# Nanobody design against small nuclear ribonucleoprotein E from Eumalacostraca

Target sequence: MSYAGKPKVQKVMVQPINLIFRYLQSRARVQVWLYENQNLRIEGHIIGFDEYMNVMLDQAEEVHMKKGTRKTVGRILLKGDNITLIQNSNPEIDVSGGL

Starting nanobody, numbered sequentially like the target: QVQLQESGGGLVQAGGSLTLSCAVSGLTFSDADVGWFRQAPGKEREFVAAIERSGGRTYYTDSVKGRFTISRDNAKNTVFLQMNSLKPEDTAVYYCAARTYERVGGMWLALPDDYWGQGTQVTVSS

Co-folded model of the target and the binder:
Amino acid sequence: MSYAGKPKVQKVMVQPINLIFRYLQSRARVQVWLYENQNLRIEGHIIGFDEYMNVMLDQAEEVHMKKGTRKTVGRILLKGDNITLIQNSNPEIDVSGGL
Amino acid sequence: QVQLQESGGGLVQAGGSLTLSCAVSGLTFSDADVGWFRQAPGKEREFVAAIERSGGRTYYTDSVKGRFTISRDNAKNTVFLQMNSLKPEDTAVYYCAARTYERVGGMWLALPDDYWGQGTQVTVSS
Repeated sequence: MSYAGKPKVQKVMVQPINLIFRYLQSRARVQVWLYENQNLRIEGHIIGFDEYMNVMLDQAEEVHMKKGTRKTVGRILLKGDNITLIQNSNPEIDVSGGL
Repeated sequence: QVQLQESGGGLVQAGGSLTLSCAVSGLTFSDADVGWFRQAPGKEREFVAAIERSGGRTYYTDSVKGRFTISRDNAKNTVFLQMNSLKPEDTAVYYCAARTYERVGGMWLALPDDYWGQGTQVTVSS
């Protein structure tokens, strides 16, 4: 089945929510960059989300980039407006770029 | 009790084809997203492909795009992985996994327990 009403070559856009679904489906451990704290990232497995890009992570860790330390924080909710970037925690596995 | 049973693995020459099946019981199949993962010797388990419960969206890791096709048959409670143009690097144990979701407080939550099959061996000889 195709969506024949629109030329998909010219209008293919990767929506942010589709990337979250890809991480959910692939069971990827993600690293989340925070809007107002460049020295702290959160890693974990996505187990939930909503239409506002709020994301629930399980087995989460705080990653303190300057100190190089990690702190286990378990299951947390990240508010979507605090999220700058979500990526695979192993960038070599996610080498092809987008969808 | 939820059970996933893979079948269809075997030995195949490079360039050949196999179809894997994942029969799912013990849950409402139409509510489940189902995926395929594989683990080669000495490597971590990696994602291969997934299909949403609606059947509308499919997902593939880049190394299998264009060669593998995932599909589902809700009447048979079965998900299929058609593997074409097989390469020796596709050699692995292939696992299917199922996940269901709940709508809770405005969020879609994946249930915390994935259900996994026992695996089926695929060996691609050069």

All structures and outcomes described here are computed predictions, and none comes from an experiment.

## CDR2 and the Ala110 region of CDR3

R57V/Y59E underperforms the starting design in silico. That design is the parent sequence, meaning the best so far, from which each variant is made and against which it is judged. In the parent, binder Tyr59 rests against target Phe21, Arg22 and Gln25, while binder Arg57 only grazes target Asn18. The variant cannot be placed reliably on the target, so its contacts are unknown. Glutamate might seem a partner for Arg22, but it gives up the ring that covers this helical surface, which may matter more.

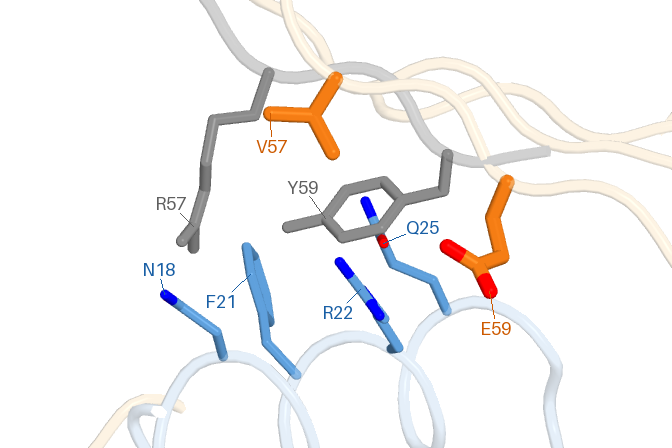
Binder substitutions Y59E and R57V near target Asn18, Phe21, Arg22 and Gln25, with old side chains in gray, new ones in orange and target residues in blue. Each close-up shows one of several predicted models, with close polar atoms joined by dashes; the text counts only contacts that most of the models share.

The variant R57K/A110S also underperforms in silico, and its binding mode is uncertain. Binder Ala110 normally sits against target Ile47, and their backbones share a hydrogen bond. Serine could keep that bond, but it brings a hydroxyl next to a hydrophobic side chain. Lysine retains the positive charge at binder position 57. Both changes are modest, and the parent's contacts do not clearly explain the loss.

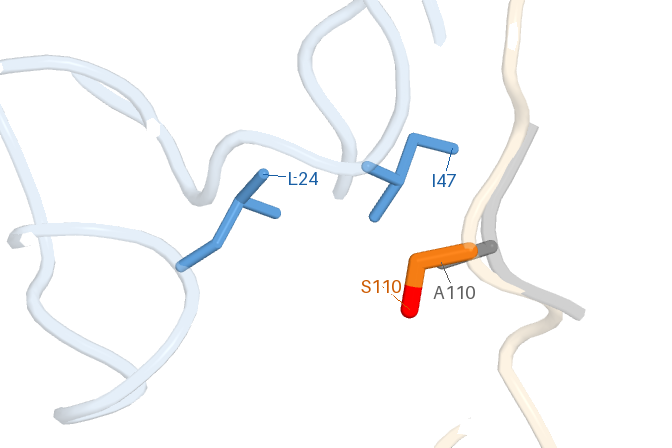
Binder substitution A110S beside target Leu24 and Ile47.

With Y59F/D114Q, the design underperforms by a wide margin in silico. Phenylalanine keeps the ring that binder Tyr59 lays against the target helix and drops only the hydroxyl. Glutamine removes the charge with which binder Asp114 forms a salt bridge to target Arg27. No dependable complex emerges. The missing charge is the more obvious chemical loss, although this pair alone cannot assign the cause.

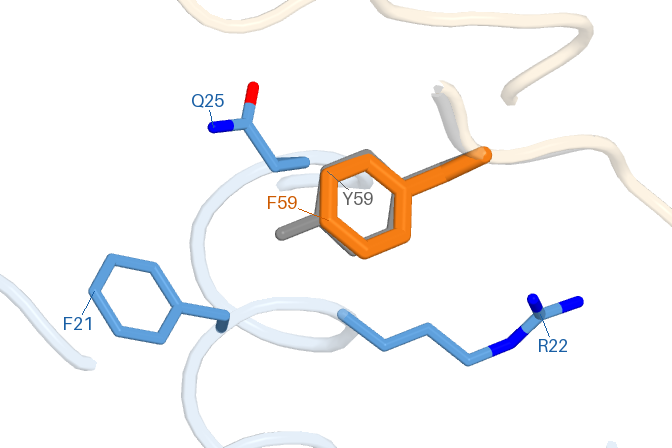
Binder substitution Y59F near target Phe21, Arg22 and Gln25, with the variant laid onto the earlier design's pose.

Y59D/A110V underperforms the parent sequence in silico and leaves the docking unresolved. Aspartate is short and charged, a poor stand-in for the binder's tyrosine against target Phe21. Valine adds a branch at binder position 110, right where the backbone meets target Ile47. Either could disturb the fit.

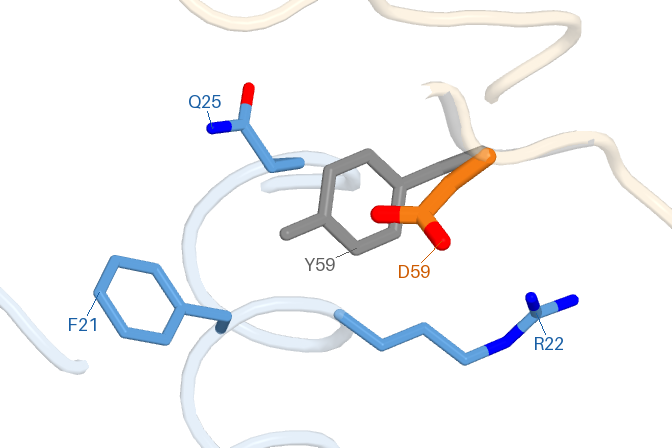
Binder substitution Y59D near target Phe21, Arg22 and Gln25, with the variant superposed on the earlier design's pose.

For G106N/A110W, the result is severe underperformance in silico. Binder Gly106 makes only glancing contact with target Asp50 and Glu51, but glycine allows backbone shapes that the loop may need. Tryptophan is far larger than the binder's Ala110 and could hold CDR3 away from target Ile47. These remain inferences, since the variant has no credible docked structure.

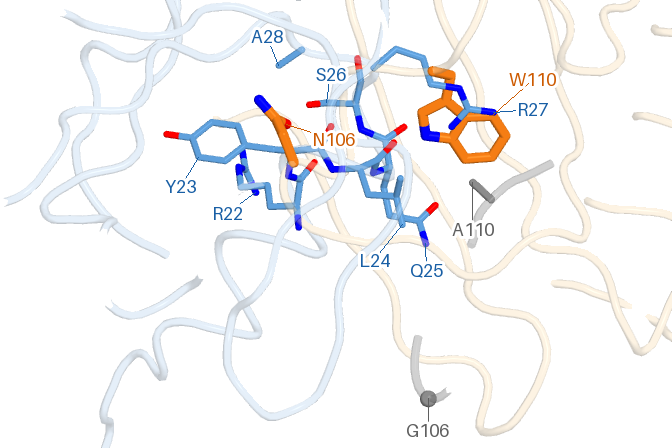
Binder substitutions A110W and G106N with the target stretch from Arg22 to Ala28, the variant overlaid on the earlier design's pose.

A110T/D114S falls well short too, underperforming heavily in silico. Threonine puts a branched, polar group where the binder's alanine meets target Ile47, and serine cannot reproduce the salt bridge to target Arg27. The modelled placement is unreliable. The starting design remains the parent sequence.

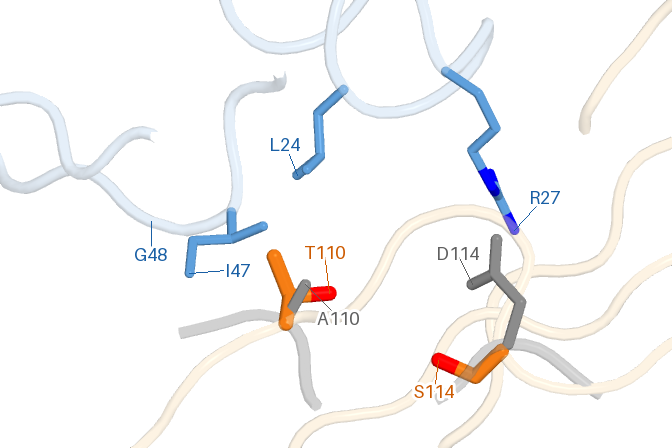
Binder substitutions A110T and D114S near target Leu24, Arg27, Ile47 and Gly48, with the variant laid onto the earlier design's pose.

## The helix face around target Leu24 and Gln25

A50S/Y101L outperforms the parent sequence by a wide margin in silico. Binder Tyr101 lay against target Leu24, and Leu101 now reaches both Leu24 and Phe21. Binder Ala50 sat against target Gln25, which Ser50 only brushes. Nearby contacts shift as well: binder Glu52 comes to rest on target Phe21, binder Phe47 and Tyr59 lose their packing with target Gln25, and binder Met107 loses its packing with target Met56.

A plausible reading is that the smaller, nonpolar leucine lets the nanobody settle differently against the hydrophobic part of the helix. The serine may contribute too, as neither substitution is tested alone. Both carry forward into the new parent sequence.

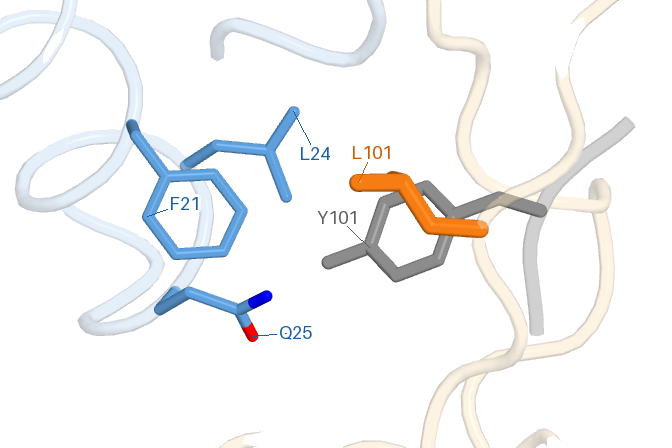
Binder substitution Y101L beside target Phe21, Leu24 and Gln25.

D33Y/S50K strongly underperforms this new parent in silico. Binder Asp33, in CDR1, touches target Gln25 and hydrogen-bonds to it, with binder Ser50 at the edge of the same side chain. The variant crowds that spot with two much larger residues and removes the carboxylate. It yields no trustworthy complex, perhaps because Gln25 loses both its room and its polar partner.

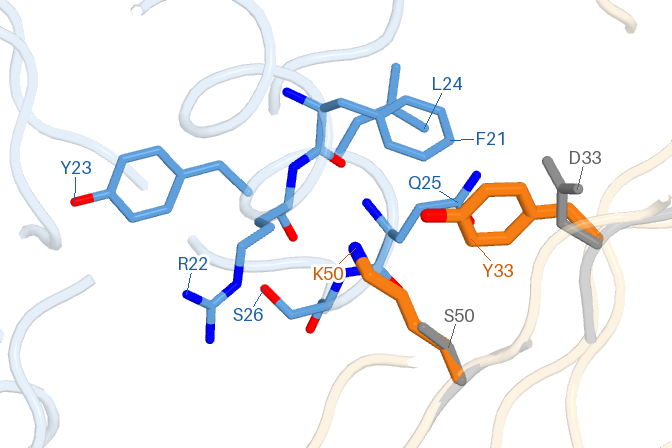
Binder substitutions D33Y and S50K with the target stretch from Phe21 to Ser26, the variant superposed on the earlier design's pose.

The pair L101I/D114G underperforms substantially in silico, with no settled binding mode. Isoleucine is as hydrophobic as the binder's Leu101, but it branches closer to the backbone and may fit target Phe21 and Leu24 less well. Glycine at binder position 114 removes the salt bridge to target Arg27 and adds flexibility. The result therefore says little about isoleucine by itself.

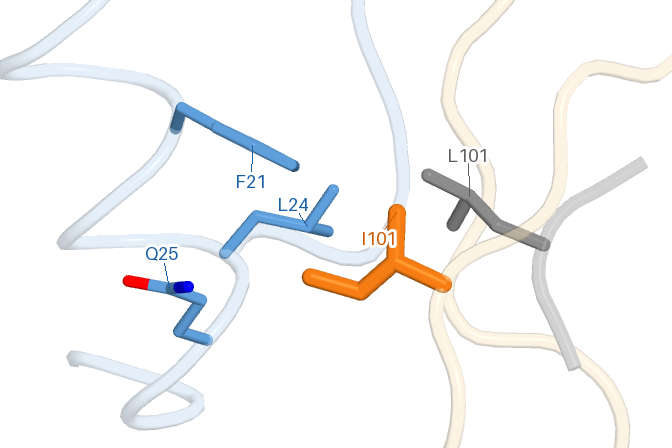
Binder substitution L101I beside target Phe21, Leu24 and Gln25.

## Target Arg27, Phe21 and the neighboring strands

In silico, A110E/D114W underperforms the parent sequence by a long way. It takes the binder's acidic partner away from target Arg27 and introduces a carboxylate at position 110, where alanine lay against target Ile47. The variant cannot be docked convincingly, so there is no sign that the relocated charge can take over the salt bridge.

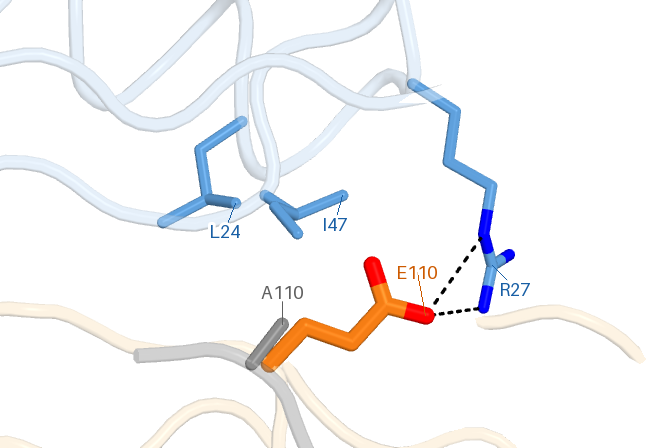
Binder substitution A110E near target Leu24, Arg27 and Ile47.

Y59H/D114I likewise underperforms sharply in silico. Histidine offers a smaller, more polar ring than the tyrosine that now lies against target Phe21 and Arg22. Isoleucine has no charge to offer target Arg27. The variant's position on the target is uncertain, and the two effects cannot be separated.

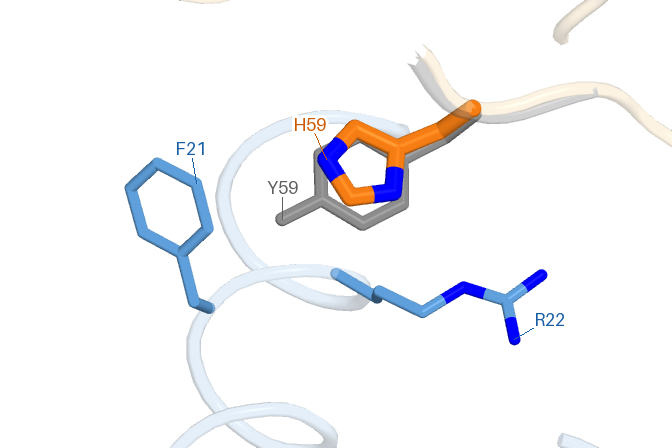
Binder substitution Y59H near target Phe21 and Arg22, with the variant laid onto the earlier design's pose.

A large in silico underperformance follows E52V/M107L, although the Asp114 salt-bridge partner is left in place on the binder. In the parent, binder Glu52 leans on target Phe21, and binder Met107 reaches target Phe49, Asp50 and Leu77. Both replacements are hydrophobic but shorter and branched. With no reliable complex to inspect, one can only infer that reach and flexibility may count for more here than hydrophobicity alone.

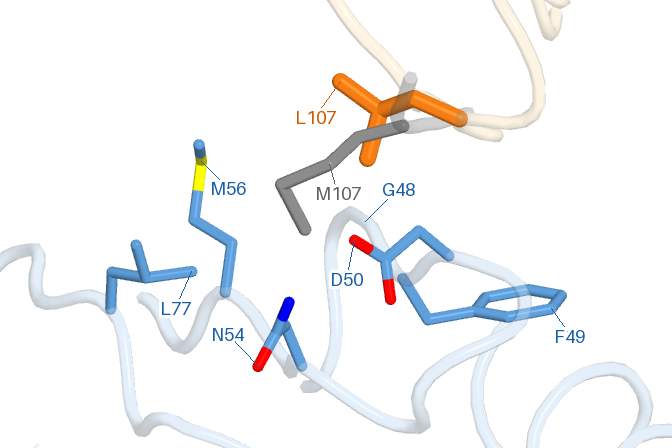
Binder substitution M107L among target Gly48, Phe49, Asp50, Asn54, Met56 and Leu77.

E52D/D114T underperforms markedly in silico and again gives no clear docking. Aspartate preserves the charge at binder position 52 but shortens the side chain that touches target Phe21. Threonine at binder position 114 cannot form a salt bridge with target Arg27, a loss shared by every replacement tried there.

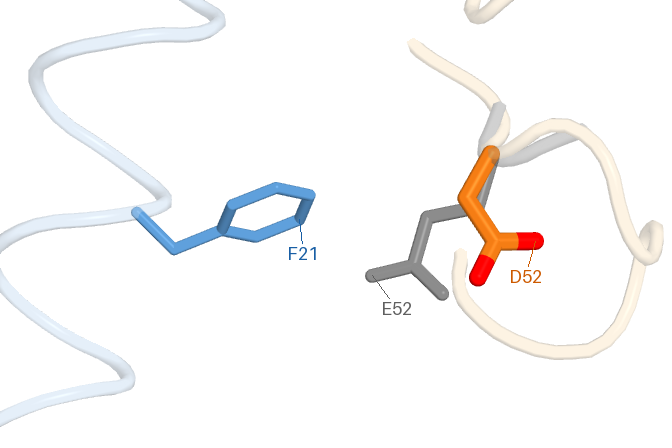
Binder substitution E52D beside target Phe21, with the variant overlaid on the earlier design's pose.

Y59F/L109I outperforms the parent sequence in silico. Binder Phe59 keeps the tyrosine's contacts with target Phe21 and Arg22, so the hydroxyl appears dispensable. Binder Leu109 lay against target Met56, whereas Ile109 only skims target Ile47, Gly48 and Met56. Elsewhere, binder Arg57 gains packing with target Phe21 as binder Leu101 loses it. The backbone of binder Tyr60 now hydrogen-bonds to target Arg22, and binder Met107 reaches target Asn54.

The gain may come from this small rearrangement, and neither substitution can be credited alone. The result also suggests that D114Q was the liability in Y59F/D114Q, though the background sequences differ. Both substitutions join A50S/Y101L in the parent sequence.

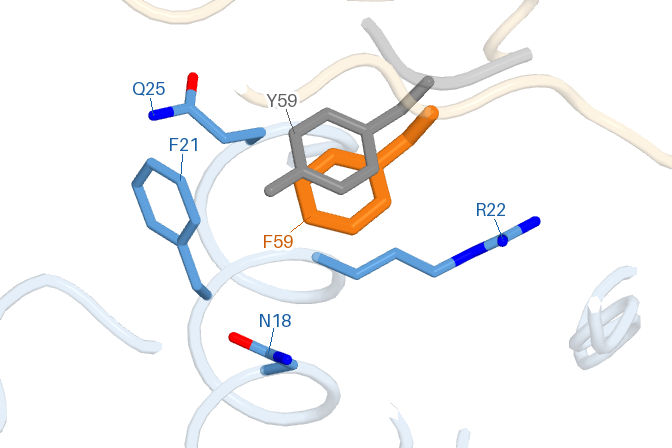
Binder substitution Y59F near target Asn18, Phe21, Arg22 and Gln25.

## CDR3 along the target strand at Ile47 and Phe49

R99M/W108Y underperforms the updated parent considerably in silico. Binder Arg99 lies against target Arg27 despite their like charges, so methionine could in principle relieve a repulsion. Binder Trp108 rests against target Phe49 and pairs with it through the backbone, and tyrosine offers a smaller ring. The variant finds no dependable placement. Any electrostatic relief may be outweighed by poorer packing, or Arg99 may help shape the loop.

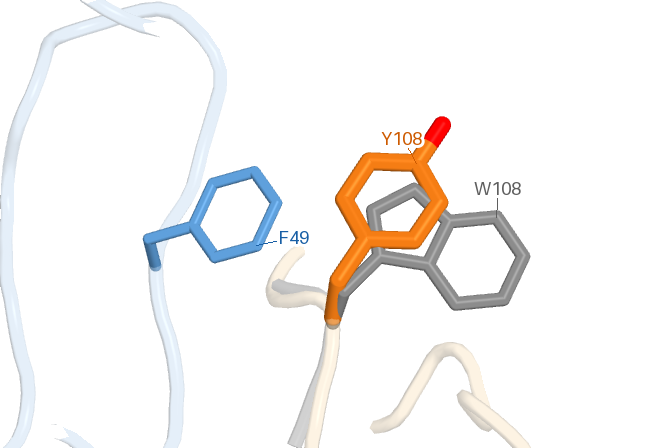
Binder substitution W108Y beside target Phe49.

W108S/A110M underperforms greatly in silico, and the nanobody docks in a different way. In the parent, binder Trp108 and Ala110 form backbone hydrogen bonds with target Phe49 and Ile47. Ser108 instead pairs with the backbone of target Thr84 and Ile86. Met110 makes backbone-mediated hydrogen bonds to target Tyr23 and Ile86 and lies against target Gln87. Backbone pairing is possible for most residues, so the original side chains probably help select which target strand the loop joins.

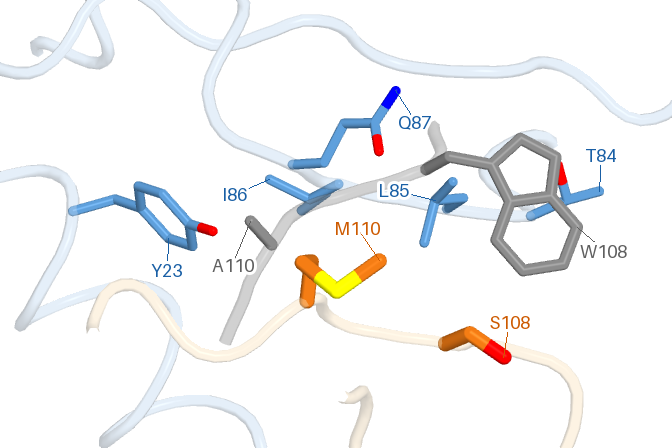
Binder substitutions W108S and A110M near target Tyr23, Thr84, Leu85, Ile86 and Gln87, with the old binder laid onto the new pose.

## The assembled interface

The best design overall carries A50S/Y59F/Y101L/L109I. It far outperforms the starting design in silico, and its interface is predicted with confidence.

Final nanobody sequence: QVQLQESGGGLVQAGGSLTLSCAVSGLTFSDADVGWFRQAPGKEREFVASIERSGGRTFYTDSVKGRFTISRDNAKNTVFLQMNSLKPEDTAVYYCAARTLERVGGMWIALPDDYWGQGTQVTVSS

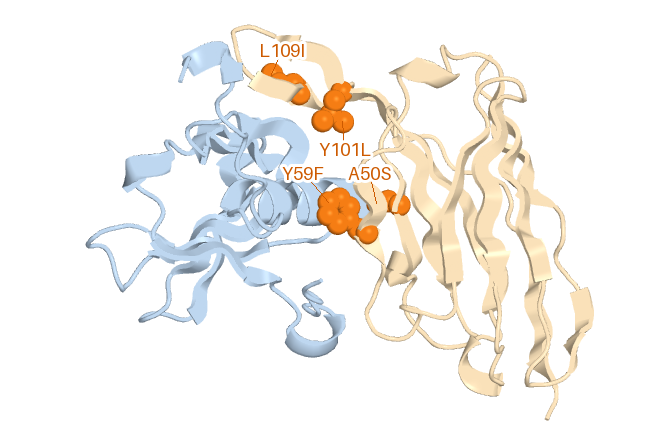
The whole final complex, with the target in pale blue, the binder in pale orange and side chains that differ from the start as orange spheres.

## What the predictions favor

Along the target strand, the predictions favor CDR3 backbone pairing with Ile47 and Phe49, supported by a large aromatic at binder position 108 and a small alanine at 110. A flexible methionine at binder position 107 reaches target Phe49, Asp50, Asn54 and Leu77. Leucine at binder position 101 meets target Leu24 and Phe49 in the final model, and the lightly engaged position 109 accepts isoleucine.

On the helix, the favored binder has a nonpolar ring at position 59 against target Phe21 and Arg22. Binder Glu52 and Arg57 also touch Phe21, and Arg57 hydrogen-bonds to target Asn18. Target Gln25 is best served by binder Asp33 with a small residue at binder position 50. Binder Phe37 and Phe47 cover target Ser26, and binder Asp114 supplies the negative charge for target Arg27.

The changes to avoid are neutralizing binder Asp114, enlarging Ala110, shrinking Trp108 or Glu52, putting an acidic residue at position 59, and adding bulk at positions 33 and 50. Every variant carries two substitutions, so these preferences are inferred from pairs. They are best supported at binder positions 110 and 114, where many different replacements all accompany a poorer prediction.